# Mutating a minibinder against a PemK/MazF family toxin

The target is a type II toxin-antitoxin system PemK/MazF family toxin from Phenylobacterium sp., and the binder is an 85-residue minibinder. All structures here are computed, so every effect on binding is a prediction, not a measurement.

Target sequence: MALPKPDVGLVIRFNYLWRRERDQGRDNARHPRPCAIILSHRRAADGLTIVMVAPITHSAPTADEQALEIPLRVKDHLGLDDARSWVVTDEVNEFAWPGFDL

Starting design: NMSKKLKIKIFTFFFFLNALIAGGMSFEEALEEVGESSVVDSIQKEINKEYGDKEYFTKEEAIKILKENIDEFPEEAKEDIEKLN

The predicted pose of the binder on its target:
């Protein structure tokens, strides 16, 4: 089975590690969550494709949090539910595609 | 010299465009759809913090950023981006 290409505009389920969790000393997340692929580029040193993902949440941002609400037409195309959703934009995870032990 | 926060927001703008295009919308339709959403207002606010109110996130600026970052898009999208005016 061929792996899908990690294109900008896709939502994948990824074991996203939040900055808060990392600051608490955790080194991995065990539960996948929807994440937006917002950048994909080839690393020159080894030719690997590096994917940058931002997490998607139903939690409305507080005044101090940075997030962009996903437009309804975008949610329709992505197959997300009709509940309000946000891409969190003040943190990301990066990894070499296709990621570890997927 | 954009901040990391602003870069992430602009990449998220690209994410929205690419998602709509993958779903069958033209670049022009996708740009109009996302451009009329709250996303542009949020990006404009971050630009105002960093650059003051003399830098505007307009259709023209979005096109410039798309062209400057064209290698981040799949090959099938590059021709459409190059045609934007």
């Amino acid at each position: 089975m061929a792996l899908p290409k990690p294109d900008v505009g896709l939502v994948i389920r990824f074991n996203y590690l939040w900055r808060r969790e990392r600051d608490q000393g955790r080194d991995n997340a065990r539960h996948p969550r929807p994440c937006a692929i917002i950048l994909s580029h080839r690393r020159a040193a080894d030719g690997l494709t590096i994917v940058m993902v931002a997490p998607i949440t139903h939690s409305a941002p507080t005044a101090d949090e940075q997030a962009l609400e996903i437009p309804l037409r975008v949610k329709d195309h992505l197959g997300l539910d009709d509940a309000r959703s946000w891409v969190v934009t003040d943190e990301v995870n990066e990894f070499a595609w296709p990621g570890f032990d997927l | 010299n954009m901040s990391k926060k602003l870069k992430i927001k602009i990449f998220t703008f690209f994410f929205f465009l690419n998602a709509l295009i993958a779903g069958g919308m033209s670049f022009e339709e996708a740009l109009e759809e996302v451009g009329e959403s709250s996303v542009v207002d949020s990006i404009q606010k971050e630009i105002n913090k960093e650059y003051g109110d003399k830098e505007y996130f307009t259709k023209e600026e979005a096109i410039k950023i798309l062209k400057e970052n064209i290698d981040e898009f799949p090959e099938e999208a590059k021709e459409d981006i190059e045609k934007l005016n």

Binder helix 1 lies across a largely hydrophobic surface. Its F11, T12, F15 and F16 cover target strand residues including I38, L68 and V87, while I8 meets target T89 and V92, and L20 meets the target helix around V74. Alongside, binder E33 forms a salt bridge with target R73, and binder S37 and V39 rest on target P71. This design is the first baseline, the best so far against which each variant is compared.

## Variant 1: Y56E

Binder Y56 sits in a loop, without lasting target contact. The mutation is predicted to be neutral. Glutamate also stays clear of the target, which probably explains why. The baseline stands.

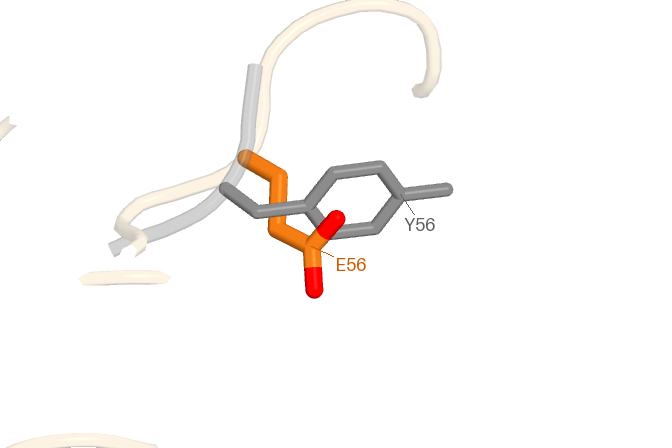
Y56E, with no target residue near enough to draw; close-ups show old side chains in gray, new ones in orange and target residues in blue. These views use one predicted model apiece and draw its polar contacts as dashes; the text goes by what most predictions agree on, which may be fewer bonds.

## Variant 2: K5E, E46Q

Binder K5 grazes target T89, while E46 in helix 3 has no settled partner. Predicted affinity hardly moves. E5 lies against target D90 and Q46 brushes target E65, peripheral contacts that apparently offer no net gain. Neither mutation is kept.

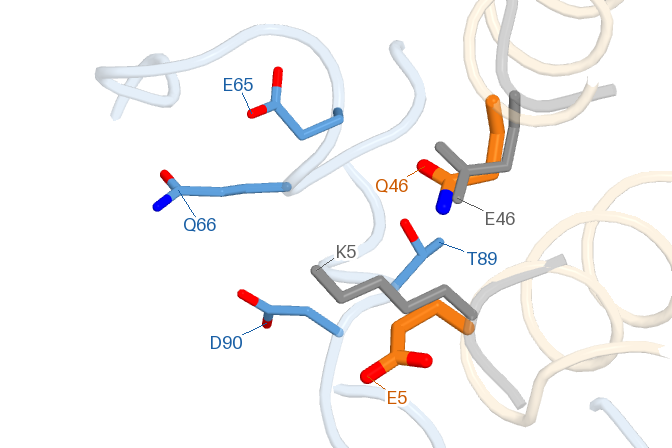
K5E and E46Q with target E65, Q66, T89 and D90.

## Variant 3: K9A, T12I, F15L, E72K

Binder K9 and T12 share target L68 and T89, F15 spans target G9–V11, A36, I38 and L78, and E72 touches target L39. Predicted binding is far weaker, and the set is dropped. I12 and K72 keep their partners, but A9 only skims target T89, and L15 reaches just target V8 and G9. Lost hydrophobic coverage is a plausible cause, though no mutation is isolated.

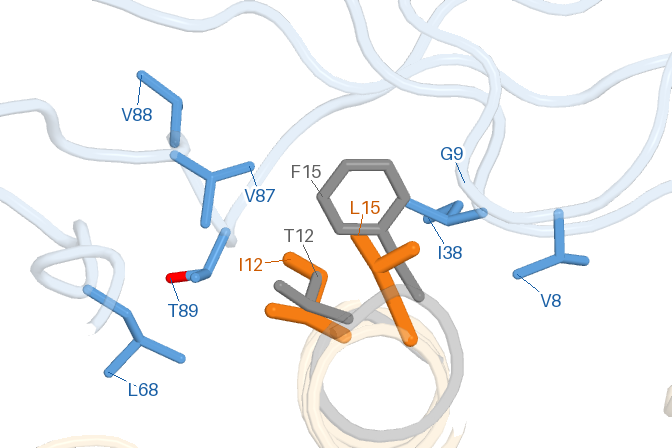
F15L and T12I with target V8, G9, I38, L68, V87 and T89.

## Variant 4: E72T

In binder helix 4, E72 rests against target L39. The change is predicted to be neutral and is not retained. Threonine leaves L39 and only grazes target V8, suggesting that the original contact contributes little.

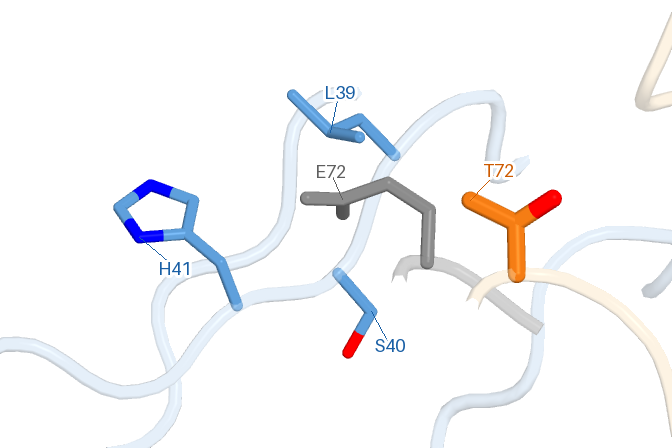
E72T with target L39, S40 and H41.

## Variant 5: F11I, T12I, F16L, E79K

Binder F11 covers target I38, L39 and M52; T12 and F16 share target L68 and V87; E79 has no steady partner. The set is predicted to be strongly deleterious and is discarded. No reliable bound arrangement emerges. Removing two aromatic rings may leave the hydrophobic surface poorly filled, but their effects cannot be separated from the rest.

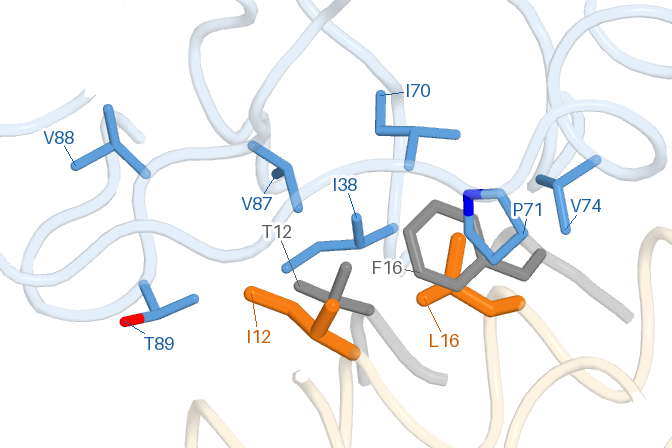
T12I and F16L with target I38, I70, P71, V74, V87 and T89.

## Variant 6: K9L, L17I, E46R, E68K

Of these binder residues, only K9 contacts the target consistently, at L68 and T89. Predicted affinity rises, and all four mutations enter the baseline. L9 keeps those partners and adds target Q66, to which R46 hydrogen-bonds. Binder K5 gains a backbone hydrogen bond with Q66 and a salt bridge with target D90. I17 and K68 make no lasting contact, so nonpolar packing at 9 and the new polar links are the likelier contributors.

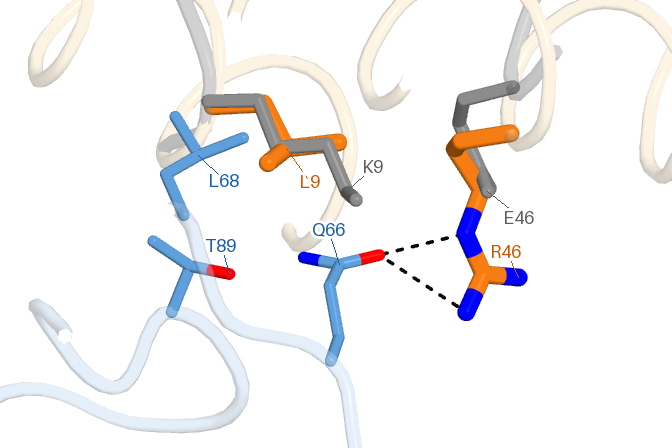
K9L and E46R with target Q66, L68 and T89.

## Variant 7: T12S, F15Y, N18W, E33I

Binder T12 and F15 occupy the central strand surface, N18 touches target V8, and E33 meets target R73. This variant is predicted to bind much more weakly, leaving the baseline unchanged. Its placement is too uncertain to read contacts. Burying a tyrosine hydroxyl among nonpolar residues could be costly, as could crowding by tryptophan.

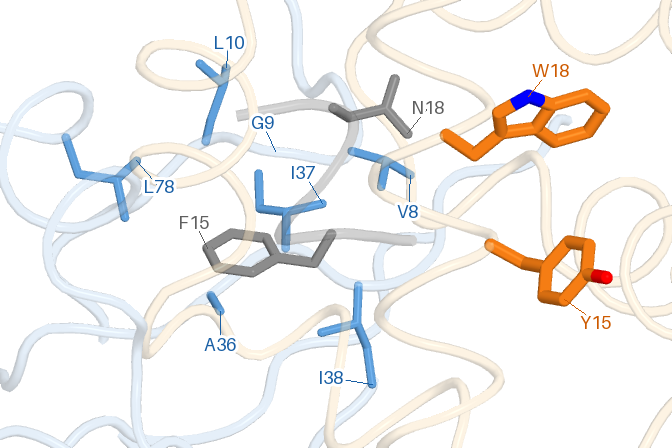
F15Y and N18W overlaid on the baseline pose, with target V8, G9, A36, I38 and L78.

## Variant 8: N18R

Binder N18, in helix 1, lies against target V8. The mutation is predicted to stabilize the complex and is carried forward. Arginine still meets V8, while binder P74 and E76 gain contacts with target L39 and H41, and binder K5 touches target D90 without its salt bridge. The longer side chain may cover V8 better or shift the binder slightly; the contacts do not settle which.

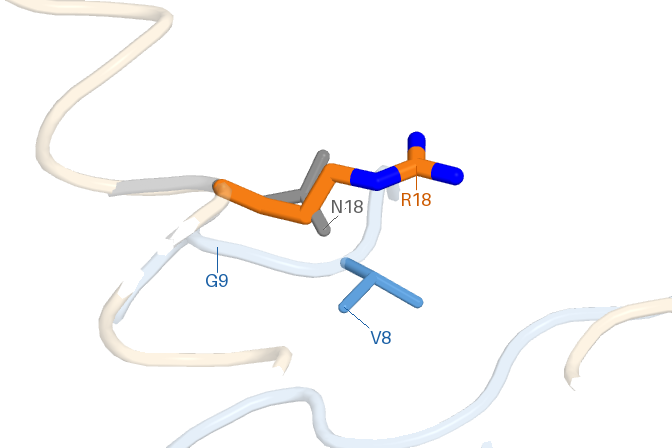
N18R with target V8 and G9.

## Variant 9: L9A

Binder L9 nestles against target Q66, L68 and T89. Predicted affinity falls, so leucine stays. Alanine barely reaches L68 and T89, and binder F11 and F15 lose target M52 and V11, respectively. A methyl group seems too small here, even though binder R18 gains a salt bridge with target D7.

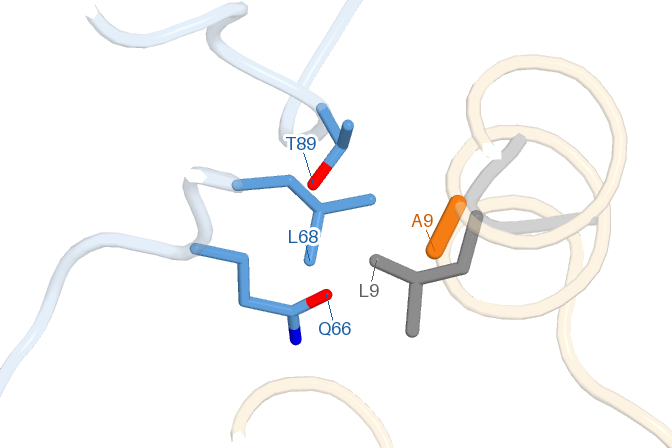
L9A with target Q66, L68 and T89.

## Variant 10: L9K, F15V, F16V, E76R

Binder L9 and F16 share target L68, F15 covers the patch around target I38, and E76 touches target H41. The combination is predicted to destabilize the complex severely and is rejected. The binder has no dependable pose. Valines probably cannot fill the space of the two rings, although the charge changes may also matter.

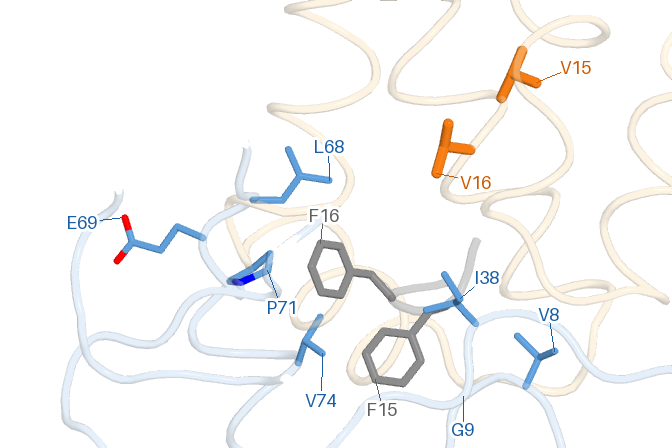
F15V and F16V overlaid on the baseline pose, with target V8, G9, I38, L68, P71 and V74.

## Variant 11: L9Y

Tyrosine replaces the binder leucine that contacts target Q66, L68 and T89. Predicted binding is much weaker, and the baseline holds. Y9 retains L68 and T89 and hydrogen-bonds to the target E65 backbone, and salt bridges appear nearby. However, binder K5 loses its bond with target Q66, and binder T12 loses target T89. The bulkier ring may disturb how helix 1 sits.

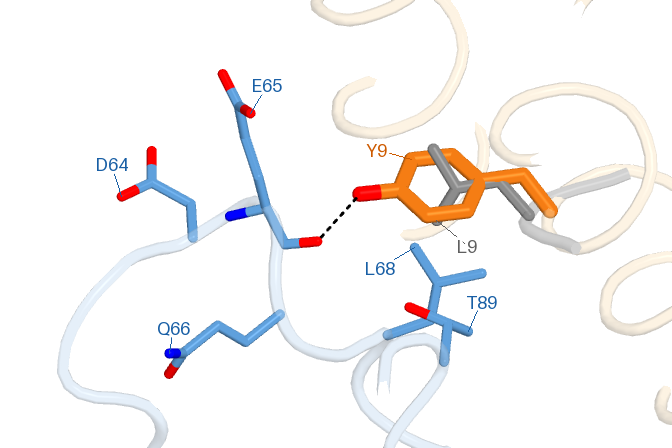
L9Y with target D64, E65, Q66, L68 and T89.

## Variant 12: R46Y

Binder R46 hydrogen-bonds to target Q66. The substitution is predicted to be deleterious, so arginine remains. Tyrosine lies against Q66 and bonds to the target A67 backbone instead, while binder F11 and F15 lose target M52 and V11. A rigid ring at this edge may compromise the central packing.

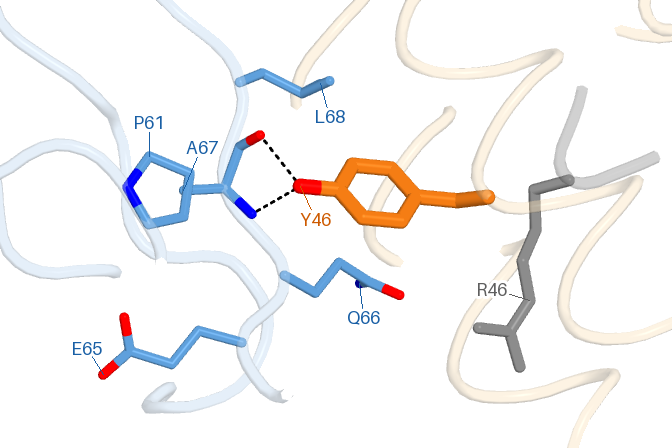
R46Y with target P61, E65, Q66, A67 and L68.

## Variant 13: F11L, E76F

Binder F11 contacts target I38, L39 and M52, and E76 in helix 5 touches target H41. Predicted affinity drops, and the pair is set aside. L11 keeps only I38, while F76 meets target V8 and L39. The new ring at the rim apparently does not make up for reduced coverage at 11, though neither change is tested alone.

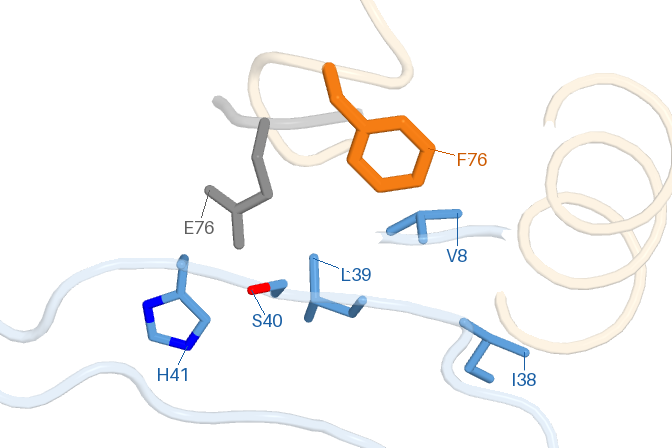
E76F with target V8, I38, L39, S40 and H41.

## Variant 14: T12I, F15Y, E33Y, V39N

Binder T12 and F15 face the target strands, E33 meets target R73, and V39 covers target L68 and P71. Predicted binding is far weaker, so none is adopted. No trustworthy pose results. Y15 and N39 both bring polar groups to hydrophobic sites, one possible explanation.

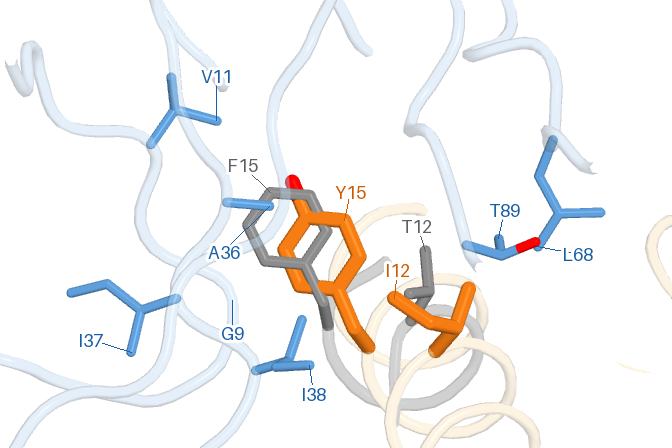
F15Y and T12I with target G9, V11, A36, I38, L68 and T89.

## Variant 15: T12S, S37T

Binder T12 sits on target L68, V87 and T89, and loop residue S37 on target P71. The pair is predicted to bind more tightly and becomes the baseline. S12 only lightly touches those partners and target I38, while T37 stays on P71. Removing one methyl may ease crowding, and adding the other may improve packing, but credit cannot be divided. T12S also appears in variant 7, which points to the other mutations there as the problem.

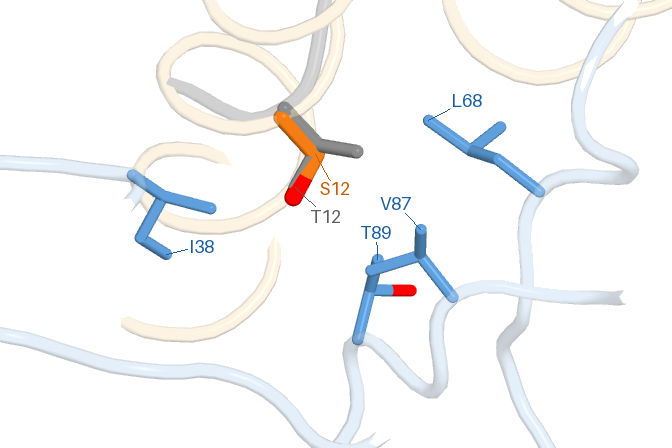
T12S with target I38, L68, V87 and T89.

## Variant 16: K4W, G23T

At opposite ends of binder helix 1, K4 grazes target V92 and G23 grazes target H77. These mutations are predicted to destabilize the complex and are not kept. W4 lies against target D90 and E91, and T23 against H77. Despite the added contact, trading lysine for tryptophan beside acidic residues may be unfavorable, as may replacing a helix-ending glycine.

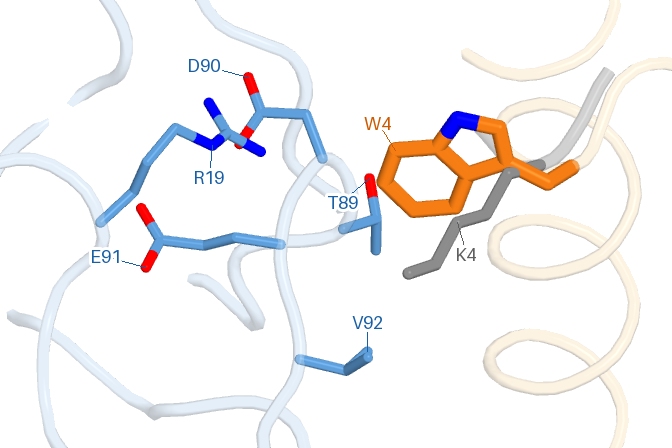
K4W with target R19, T89, D90, E91 and V92.

## Variant 17: F13L, R18D, M25L, E33A

Binder F13 brushes target L68, R18 meets target V8, and M25 and E33 both touch target R73. Predicted affinity falls sharply, and the baseline is retained. The pose is unreliable, leaving the cause open. Aspartate at 18 could be repelled by target D7, and the contacts around R73 could suffer.

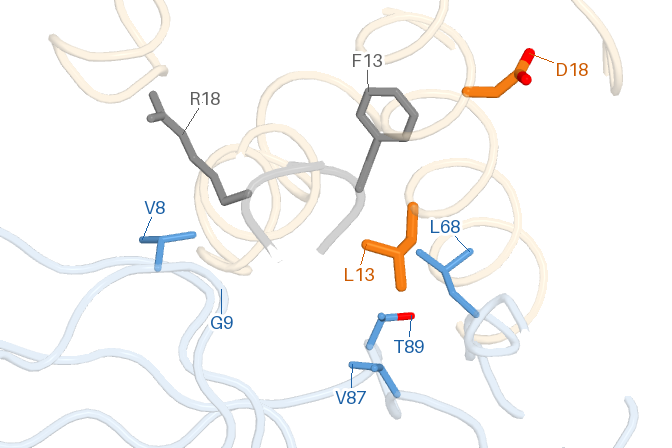
R18D and F13L overlaid on the baseline pose, with target V8, G9, L68, V87 and T89.

## The resulting design

Variant 15 is the best overall, carrying K9L, T12S, L17I, N18R, S37T, E46R and E68K. Its interface is modelled with confidence, and its predicted binding is much stronger than that of the starting design.

Final sequence: NMSKKLKILIFSFFFFIRALIAGGMSFEEALEEVGETSVVDSIQKRINKEYGDKEYFTKEEAIKILKKNIDEFPEEAKEDIEKLN

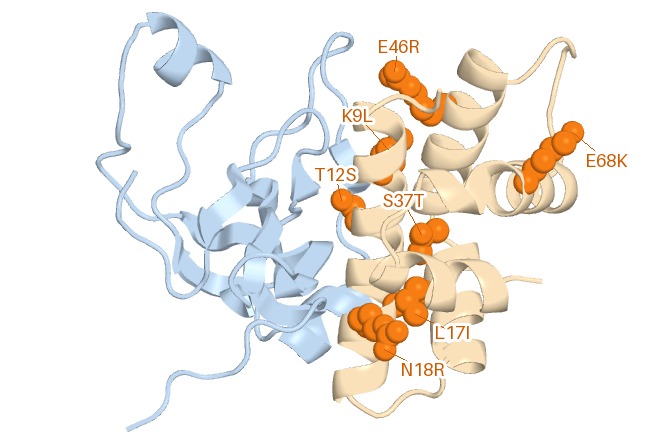
The final complex, with the target pale blue, the binder pale orange and side chains that differ from the start as orange spheres.

## What this target wants

The predictions favor a hydrophobic helix 1 with phenylalanines at binder positions 11, 15 and 16, covering target I38, M52, L68, V74 and L78. Every variant replacing one is predicted to bind more weakly, although all carry other mutations too. Binder I8, A19, L20 and V39 extend this nonpolar face. Position 9 favors a medium-sized aliphatic residue, with leucine preferred to alanine or tyrosine. A small serine at 12 does well together with threonine at 37, beside target P71.

At the edges, the predictions favor arginine at binder 18, against target V8, and at 46, bonded to target Q66, while binder K5 pairs with target D90 in the final model. Binder positions 56 and 72 tolerate the changes tried. The models argue against shrinking the central rings, putting polar groups on the hydrophobic patch, or adding aromatic bulk at the rim merely to gain contact.